# Fitting a nanobody to an acidic face of a copper chaperone

Glutamate side chains are comfortable in water, and a protein that covers them has to compensate for the water it displaces. That was the problem posed by this site on a copper chaperone, where a glutamate-rich helical surface lay beside a β-strand. A binder had to accommodate charged groups, exposed backbone and a few small nonpolar side chains all at once.

The target sequence: MPTITTLGVPGMTCSHCVSSVTEELEHVEGVERISVELRNGGVSEVTILSHEPLDEAALRAAVTEAGYETETVDVDAEGLATQSKEQHQQREEFYRDGEA

The starting nanobody: EVQLVESGGGVVQPGGSLRLSCAASGFTISDHAMYWYRQAAGIERELIASILRKGRPYYVKSVKGRFTISRDNSENTMYLQMNSLRAEDTGLYYCAKREDPPFYGEIVTVRNEFYWGQGTLVTVSS

Computed backbone of the complex, before any changes:
């Protein structure tokens, strides 16, 4: 089951900063692929592919070891897209149901 | 030009020790993660130890407590101290450096593309 974990990491500014973070993350058990969208001066997105859900504490520890902070963690397992869709539909039903 | 030259392999009895060296040129070793891989006959290369840019080591379970990775930044050389060697440790040992990932605008993807040395042979037998 592929899992996509997205970390928000503030403060990365260059390719060496990115390398520091990805070097630590690659050693977390289960990590298969890492991609980084660098947002200089902002919160960069670190996207991690794995077969199974990763240990969030291990991910946060790896980022800290590289010298950065993890601001957000979003996990997209098979159920996450379905849950988001359900929340959207519930909101639409609320607005349509103008009965009060 | 990135070059890596391994040395220090040889024949040793079980329980013995060897120290491998990886002399690096074309880059500063302390600016990058460095890796030791080994390849036994008939199987793929396997990672056994890493030393990260800041000096933090990482070991796979099969060598943890027996092997020690280190580097000497003034000599631009990485080492692998191998203690309590077993027959299962026999193989060709490579040091490696990851190629810098391509940078496409604001997106960087980590790739498993490495510079390799030619390897140094370690044989553990009675």

The structures here were predicted, and every effect on binding was judged from a model's assessment of the interface, not measured. Residues are numbered sequentially along each chain, not by an antibody scheme, and CDR1, CDR2 and CDR3 are the nanobody's binding loops. Each design was made from the best sequence so far, called the parent sequence, and its mutations were carried forward only if it ranked higher.

## 1. R98N

Arg98, in the binder's CDR3, formed a salt bridge with the target's Glu26. With R98N in place, the target was predicted to be engaged less well than by the parent sequence.

The variant could not be placed reliably on the target. Asparagine is shorter and neutral, so the loss of the charge pair was the likely cause.

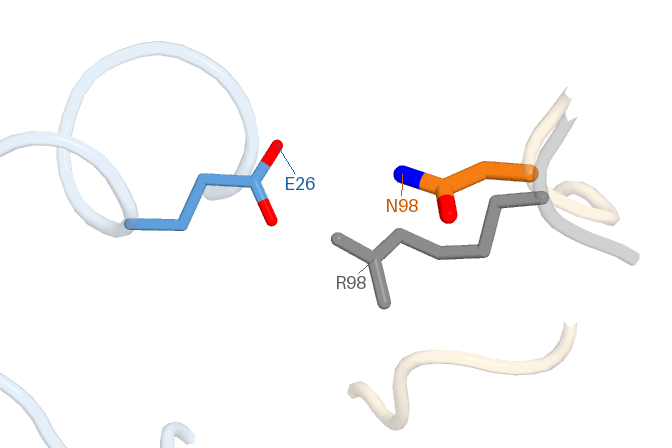
R98N overlaid on the parent's pose near Glu26, with the old side chain in gray, the new one in orange and the target in blue. Here and below, any dashes link polar atoms that lie close in one sampled model; the text follows the consensus of the predictions, so the two can differ.

## 2. V110I

Val110 in CDR3 rested against the target's Thr22 and Ile34 and shared a backbone hydrogen bond with Ile34. Against the target, the V110I form was expected to perform on a par with the parent sequence.

Ile110 only grazed Ile34. The extra carbon apparently bought nothing, and valine stayed.

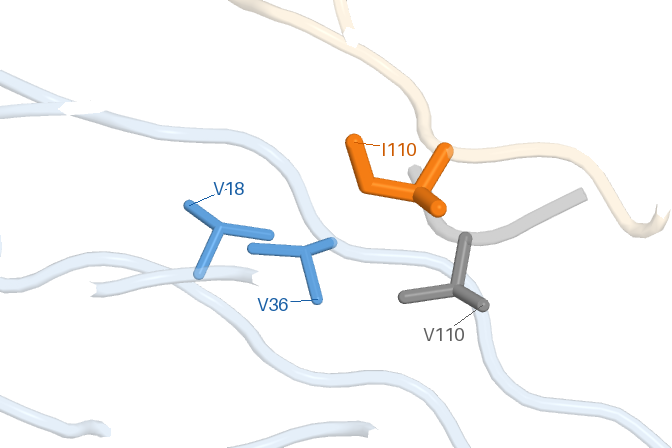
V110I with target residues Val18 and Val36, the old binder superimposed on the new pose.

## 3. R56Y

Arg56 in CDR2 made a salt bridge with the target's Glu24 and lay against Glu65. When the R56Y variant was set against the parent sequence, its predicted binding was inferior.

No dependable pose emerged. Tyrosine can donate a hydrogen bond, but that probably could not replace a positive charge beside two carboxylates.

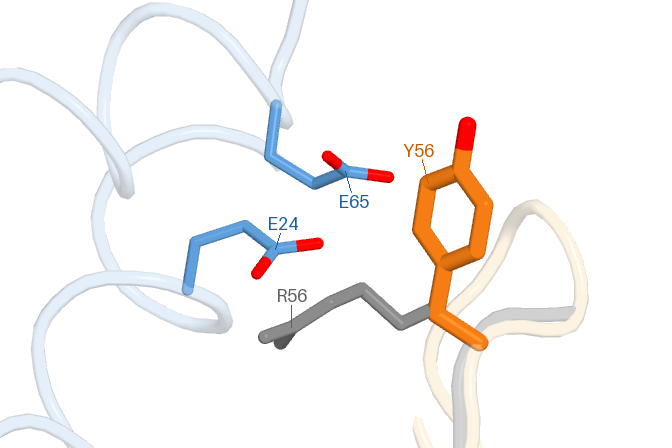
R56Y placed on the parent's pose, with the target's Glu24 and Glu65.

## 4. Y58R+V110M

This design changed both Tyr58 in CDR2, which leaned on the target's His27, and Val110, which touched the target's Thr22 and Ile34. With Y58R+V110M in place, modelled engagement was poorer than for the parent sequence.

The binding geometry was uncertain. Losing the aromatic ring may have hurt, as may trading a strand-favoring valine for flexible methionine, but the effects could not be separated.

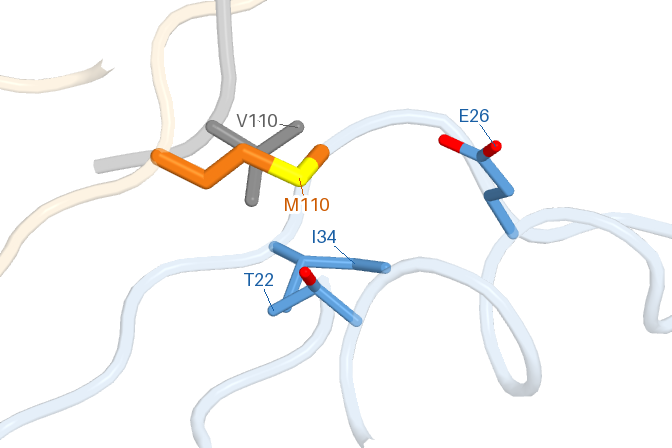
The V110M mutation with target residues Thr22, Glu26 and Ile34.

## 5. R56Y+V108E

Here the replacement of Arg56, partner to the target's Glu24 and Glu65, came with a change in CDR3. There, Val108 touched the target's Val18 and paired with the backbone of Val36. The R56Y+V108E form was predicted to perform worse than the parent sequence.

The model offered no trustworthy complex. Glutamate seemed a poor neighbor for nonpolar Val18, but R56Y had already hurt alone, so the cost of V108E remained unknown.

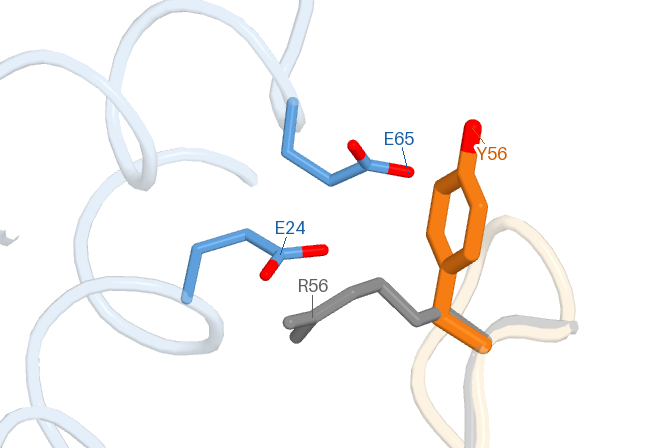
The R56Y mutation near the target's Glu24 and Glu65, with the variant overlaid on the parent's pose.

## 6. Y35Q

Tyr35 in CDR1 lay against the target's Glu26 and hydrogen-bonded to it. Compared with the parent sequence, the Y35Q variant had inferior computed binding.

Its position on the target was unresolved. Glutamine also forms hydrogen bonds, so the loss suggested that tyrosine's reach or its broad, rigid ring mattered.

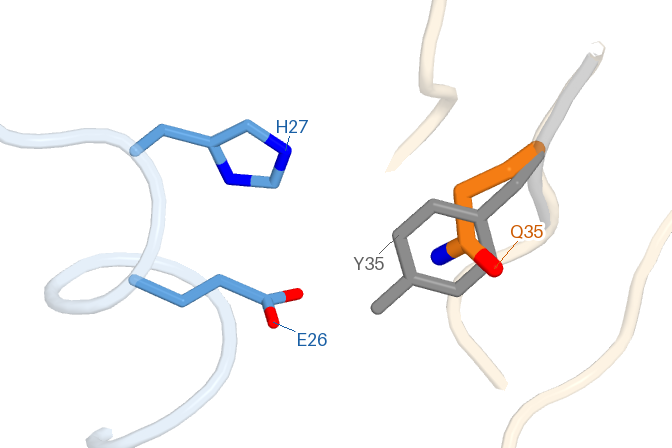
Y35Q superimposed on the parent's pose beside target residues Glu26 and His27.

## 7. Y58H

The binder's Tyr58, which rested on the target's His27, was exchanged for a smaller aromatic residue. With Y58H in place, the nanobody was expected to engage the target less well than the parent sequence did.

The new contacts could not be assigned with confidence. Histidine is more polar than tyrosine and may have offered His27 too little surface.

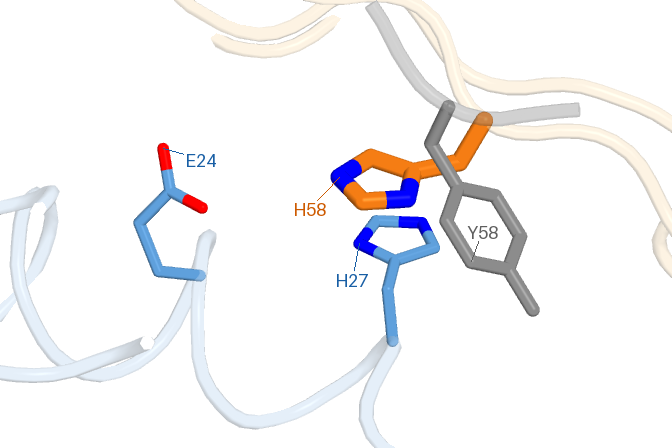
Y58H with the target's Glu24 and His27.

## 8. E106N

Glu106 in CDR3 shared a backbone hydrogen bond with the target's Leu38, while its side chain sat near the target's Glu37. The E106N form was predicted to outperform the parent sequence, and the mutation was carried forward.

Asn106 kept the backbone pairing and added a hydrogen bond to the Leu38 backbone. That bond and relief from charge repulsion probably explained the gain. Elsewhere, the binder's Val108 and Thr109 gained hydrogen bonds to the target's Ser35, and its Lys54 gained one to the Glu65 backbone. Binder residues Ser50 and Val108 lost their packing against His27 and Val18, respectively.

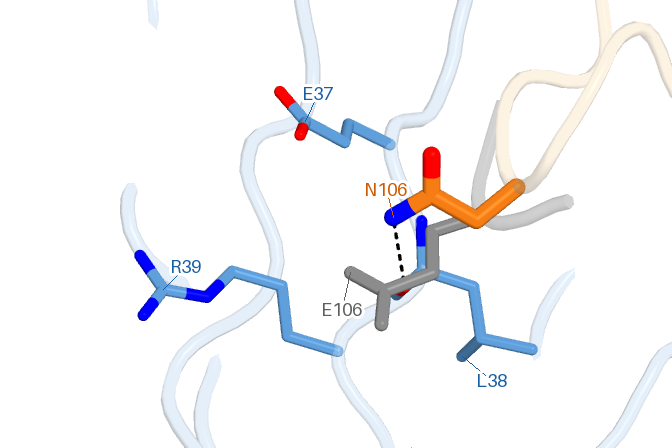
E106N with target residues Glu37, Leu38 and Arg39, the old binder overlaid on the new pose.

## 9. R53T

In the new parent sequence, Arg53 of CDR2 touched the target's Ser19 and formed a salt bridge with Glu23. Set against that sequence, the R53T variant showed superior predicted binding and took its place.

Thr53 hydrogen-bonded to Glu23 through both backbone and side chain. The binder's Ser50 settled back against His27, while its Lys54 lost the bond to Glu65. A compact hydroxyl group may have satisfied the carboxylate without the cost of immobilizing a long arginine.

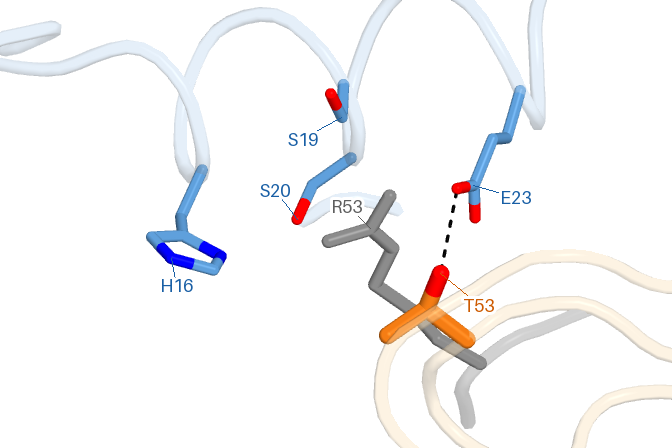
R53T among the target's His16, Ser19, Ser20 and Glu23.

## 10. T109I

Thr109 in CDR3 touched the target's Ser35 and hydrogen-bonded to it. With T109I in place, the target was engaged about as well in the model as by the parent sequence, so threonine stayed.

Ile109 merely brushed Ile34 and Ser35. The hydrogen bond appeared dispensable, perhaps because both residues are β-branched and suit an extended backbone.

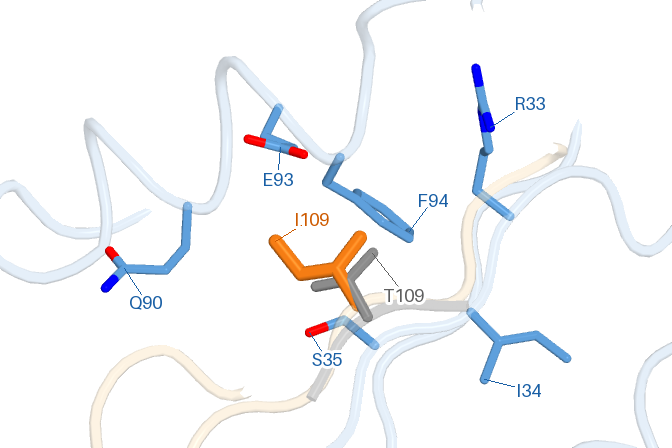
T109I with target residues including Arg33, Ile34 and Ser35.

## 11. T53D

The binder's Thr53 held the target's Glu23 through hydrogen bonds. Against the target, the T53D form was computed to perform worse than the parent sequence.

Asp53 hydrogen-bonded to the target's Ser20, and the backbone of the binder's Ala33 picked up a bond to Glu23. However, the new carboxylate sat close to Glu23, and repulsion probably outweighed those additions.

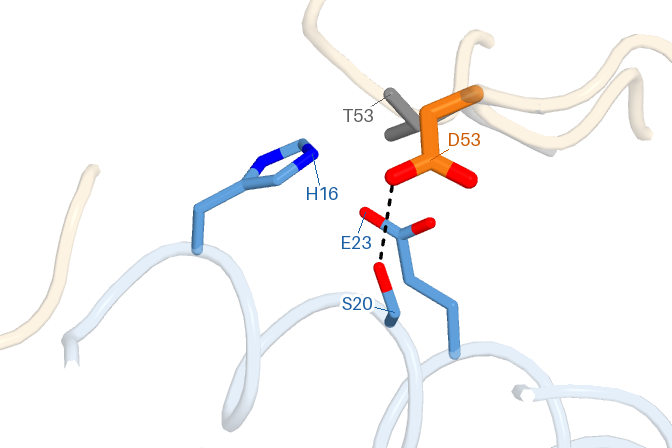
T53D beside the target's His16, Ser20 and Glu23.

## 12. A33L

Ala33 in CDR1 rested on the target's Glu23. The A33L variant was compared with the parent sequence, and its modelled binding was superior, so leucine was kept.

Leu33 reached across Glu23, Glu26 and His27, and the binder's Leu52 also gained contact with His27. Even charged residues have nonpolar stems, and leucine likely filled space over them that alanine had left open.

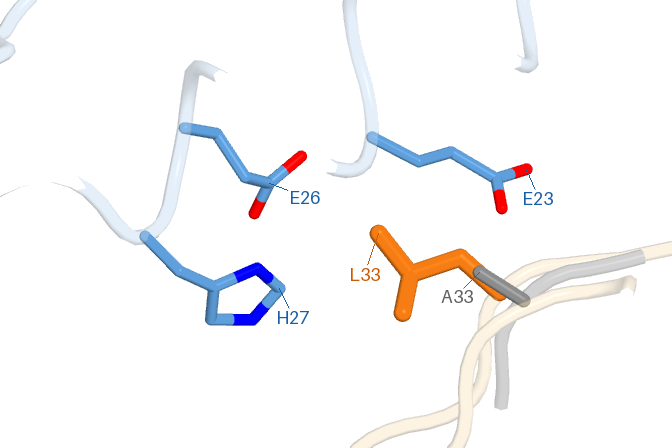
A33L with target residues Glu23, Glu26 and His27.

## 13. S50I

Ser50 in CDR2 sat against the target's His27 and hydrogen-bonded to it. With S50I in place, predicted engagement was far worse than for the parent sequence.

No convincing binding arrangement was found. Isoleucine removed the hydroxyl and added branched bulk, plausibly crowding a histidine already surrounded by binder side chains.

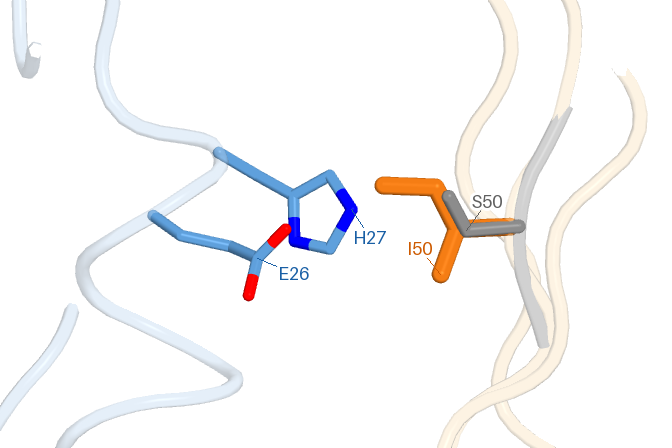
S50I laid over the parent's pose, with the target's Glu26 and His27.

## 14. I107Y

Ile107 in CDR3 lay against the target's Glu37. The I107Y form was expected to perform about as well as the parent sequence and was not adopted.

Tyr107 spread over the target's Ser35, Val36 and Glu37 and hydrogen-bonded to Ser35. The binder's Asn106 and Thr109 gained contact with Leu38 and Arg33, respectively, but Ser35 lost its bond to Val108 and its packing with Thr109. These gains and losses may have cancelled.

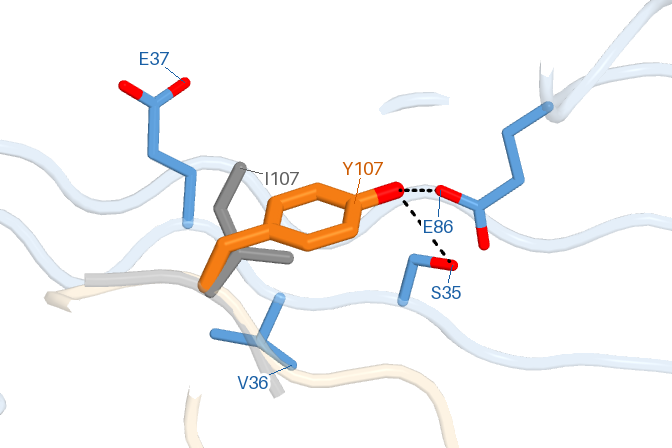
I107Y with the target's Ser35, Val36, Glu37 and Glu86.

## 15. R56Y

By now, the binder's Arg56 formed salt bridges with both Glu24 and Glu65 of the target. When the R56Y variant was set against this parent sequence, its computed binding was far inferior.

Again the pose was unreliable. A neutral ring presumably could not stand in for a cation serving both glutamates.

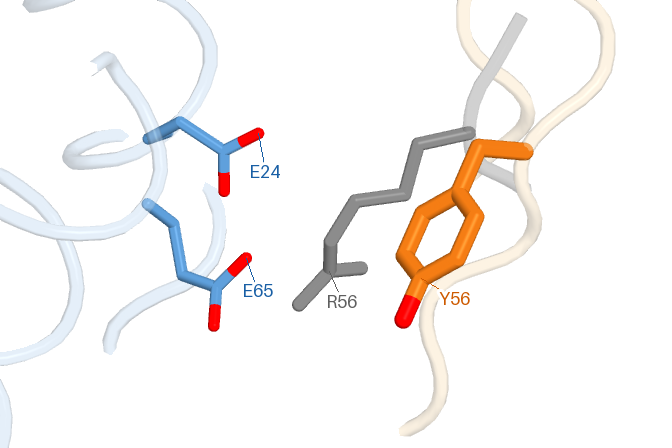
R56Y beside target residues Glu24 and Glu65.

## 16. Y58H+T109I

The binder's Tyr58 contacted the target's His27, and its Thr109 hydrogen-bonded to the target's Ser35. With Y58H+T109I in place, the target was predicted to be engaged far less well than by the parent sequence.

The complex was too uncertain to interpret. In earlier backgrounds, Y58H alone had hurt and T109I alone had been neutral, which made the lost tyrosine the likelier cause.

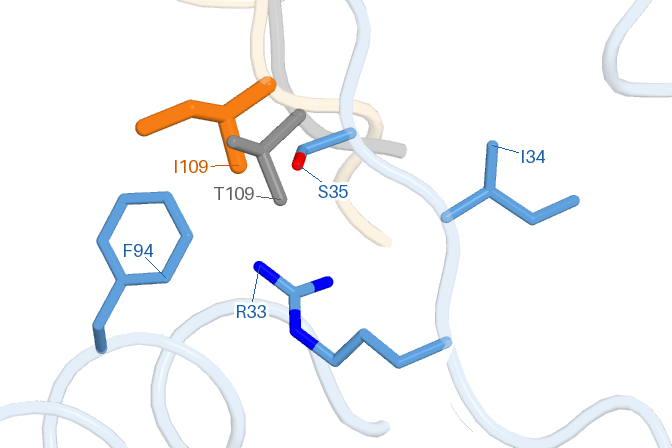
The T109I mutation with the target's Arg33, Ile34, Ser35 and Phe94.

## 17. L33Y

The binder's Leu33 covered Glu23, Glu26 and His27 on the target helix. In the model, the L33Y form performed far worse than the parent sequence.

It had no well-defined placement. Since leucine had beaten both alanine and tyrosine, the space probably suited a medium aliphatic side chain but not a long, rigid aromatic one.

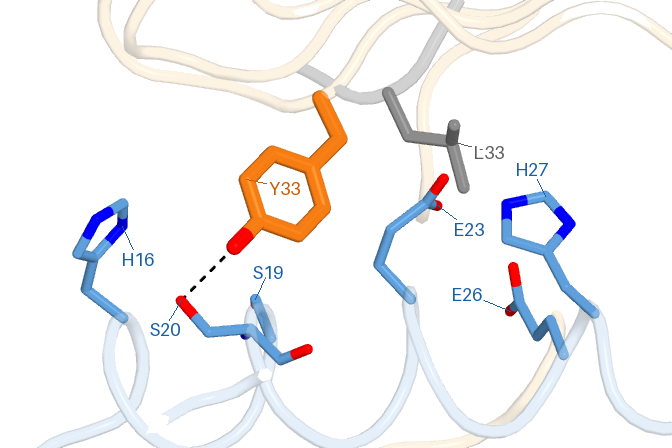
L33Y with target residues including Glu23, Glu26 and His27.

## 18. P102G+T109I

Both mutations fell in CDR3, where Pro102 had no consistent contact with the target and Thr109 bonded to the target's Ser35. Set against the parent sequence, the P102G+T109I variant had superior predicted binding, and both changes were kept.

Gly102 made no lasting contact either, and Ile109 only skimmed Ile34 and Ser35. The binder's Val108 regained its contact with Val18 but lost its backbone bond to Ser35. These contacts did not clearly explain the gain. The earlier neutral result for T109I hinted that glycine helped the loop relax, but P102G was never tested alone.

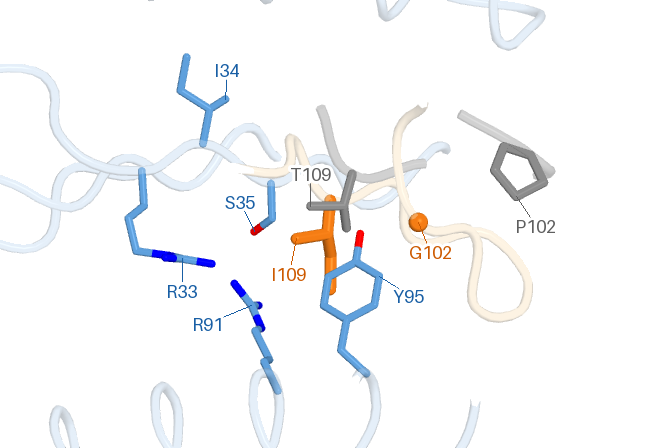
P102G+T109I with the target's Arg33, Ile34, Ser35, Arg91 and Tyr95.

## What this target wanted from a binder

The best design overall carried A33L+R53T+P102G+E106N+T109I. Its predicted binding ranked far above that of the starting nanobody, and its interface was modelled with confidence.

The final sequence: EVQLVESGGGVVQPGGSLRLSCAASGFTISDHLMYWYRQAAGIERELIASILTKGRPYYVKSVKGRFTISRDNSENTMYLQMNSLRAEDTGLYYCAKREDPGFYGNIVIVRNEFYWGQGTLVTVSS

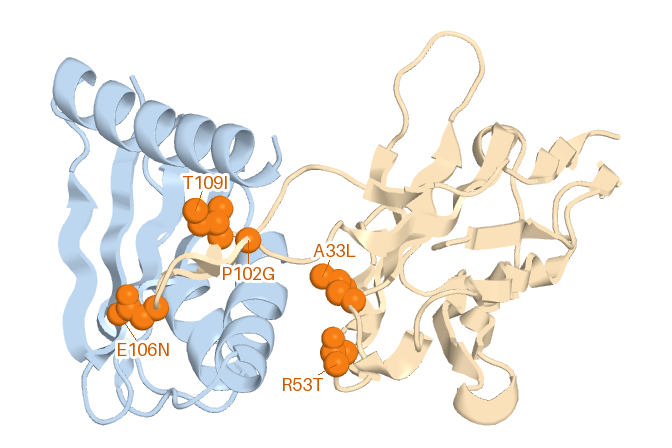
The whole final complex, with the target in pale blue, the binder in pale orange and the side chains that differ from the start as orange spheres.

Over the target's helices, the predictions favored positive charge at particular binder positions: Arg56 for Glu24 and Glu65, and Arg98 for Glu26, supported by the ring and hydroxyl of Tyr35. Opposite the target's Glu23, they preferred a small hydrogen-bonding threonine at position 53 to either arginine or aspartate. Around its His27, they favored a close fit from the binder's small polar Ser50, aromatic Tyr58 and medium aliphatic Leu33.

Along the target's strand and adjoining loop, the modelled grip relied on backbone pairing, with binder residues Asn106, Val108 and Val110 meeting Leu38, Val36 and Ile34. A neutral amide was preferred at 106, and nothing tried improved on the two valines. The intervening positions, 107 and 109, tolerated the substitutions tested.

The predictions argued against placing acidic side chains beside the target's glutamates, giving up the binder's arginines at 56 and 98 or its tyrosines at 35 and 58, and introducing a bulky residue at 50 or an aromatic ring at 33.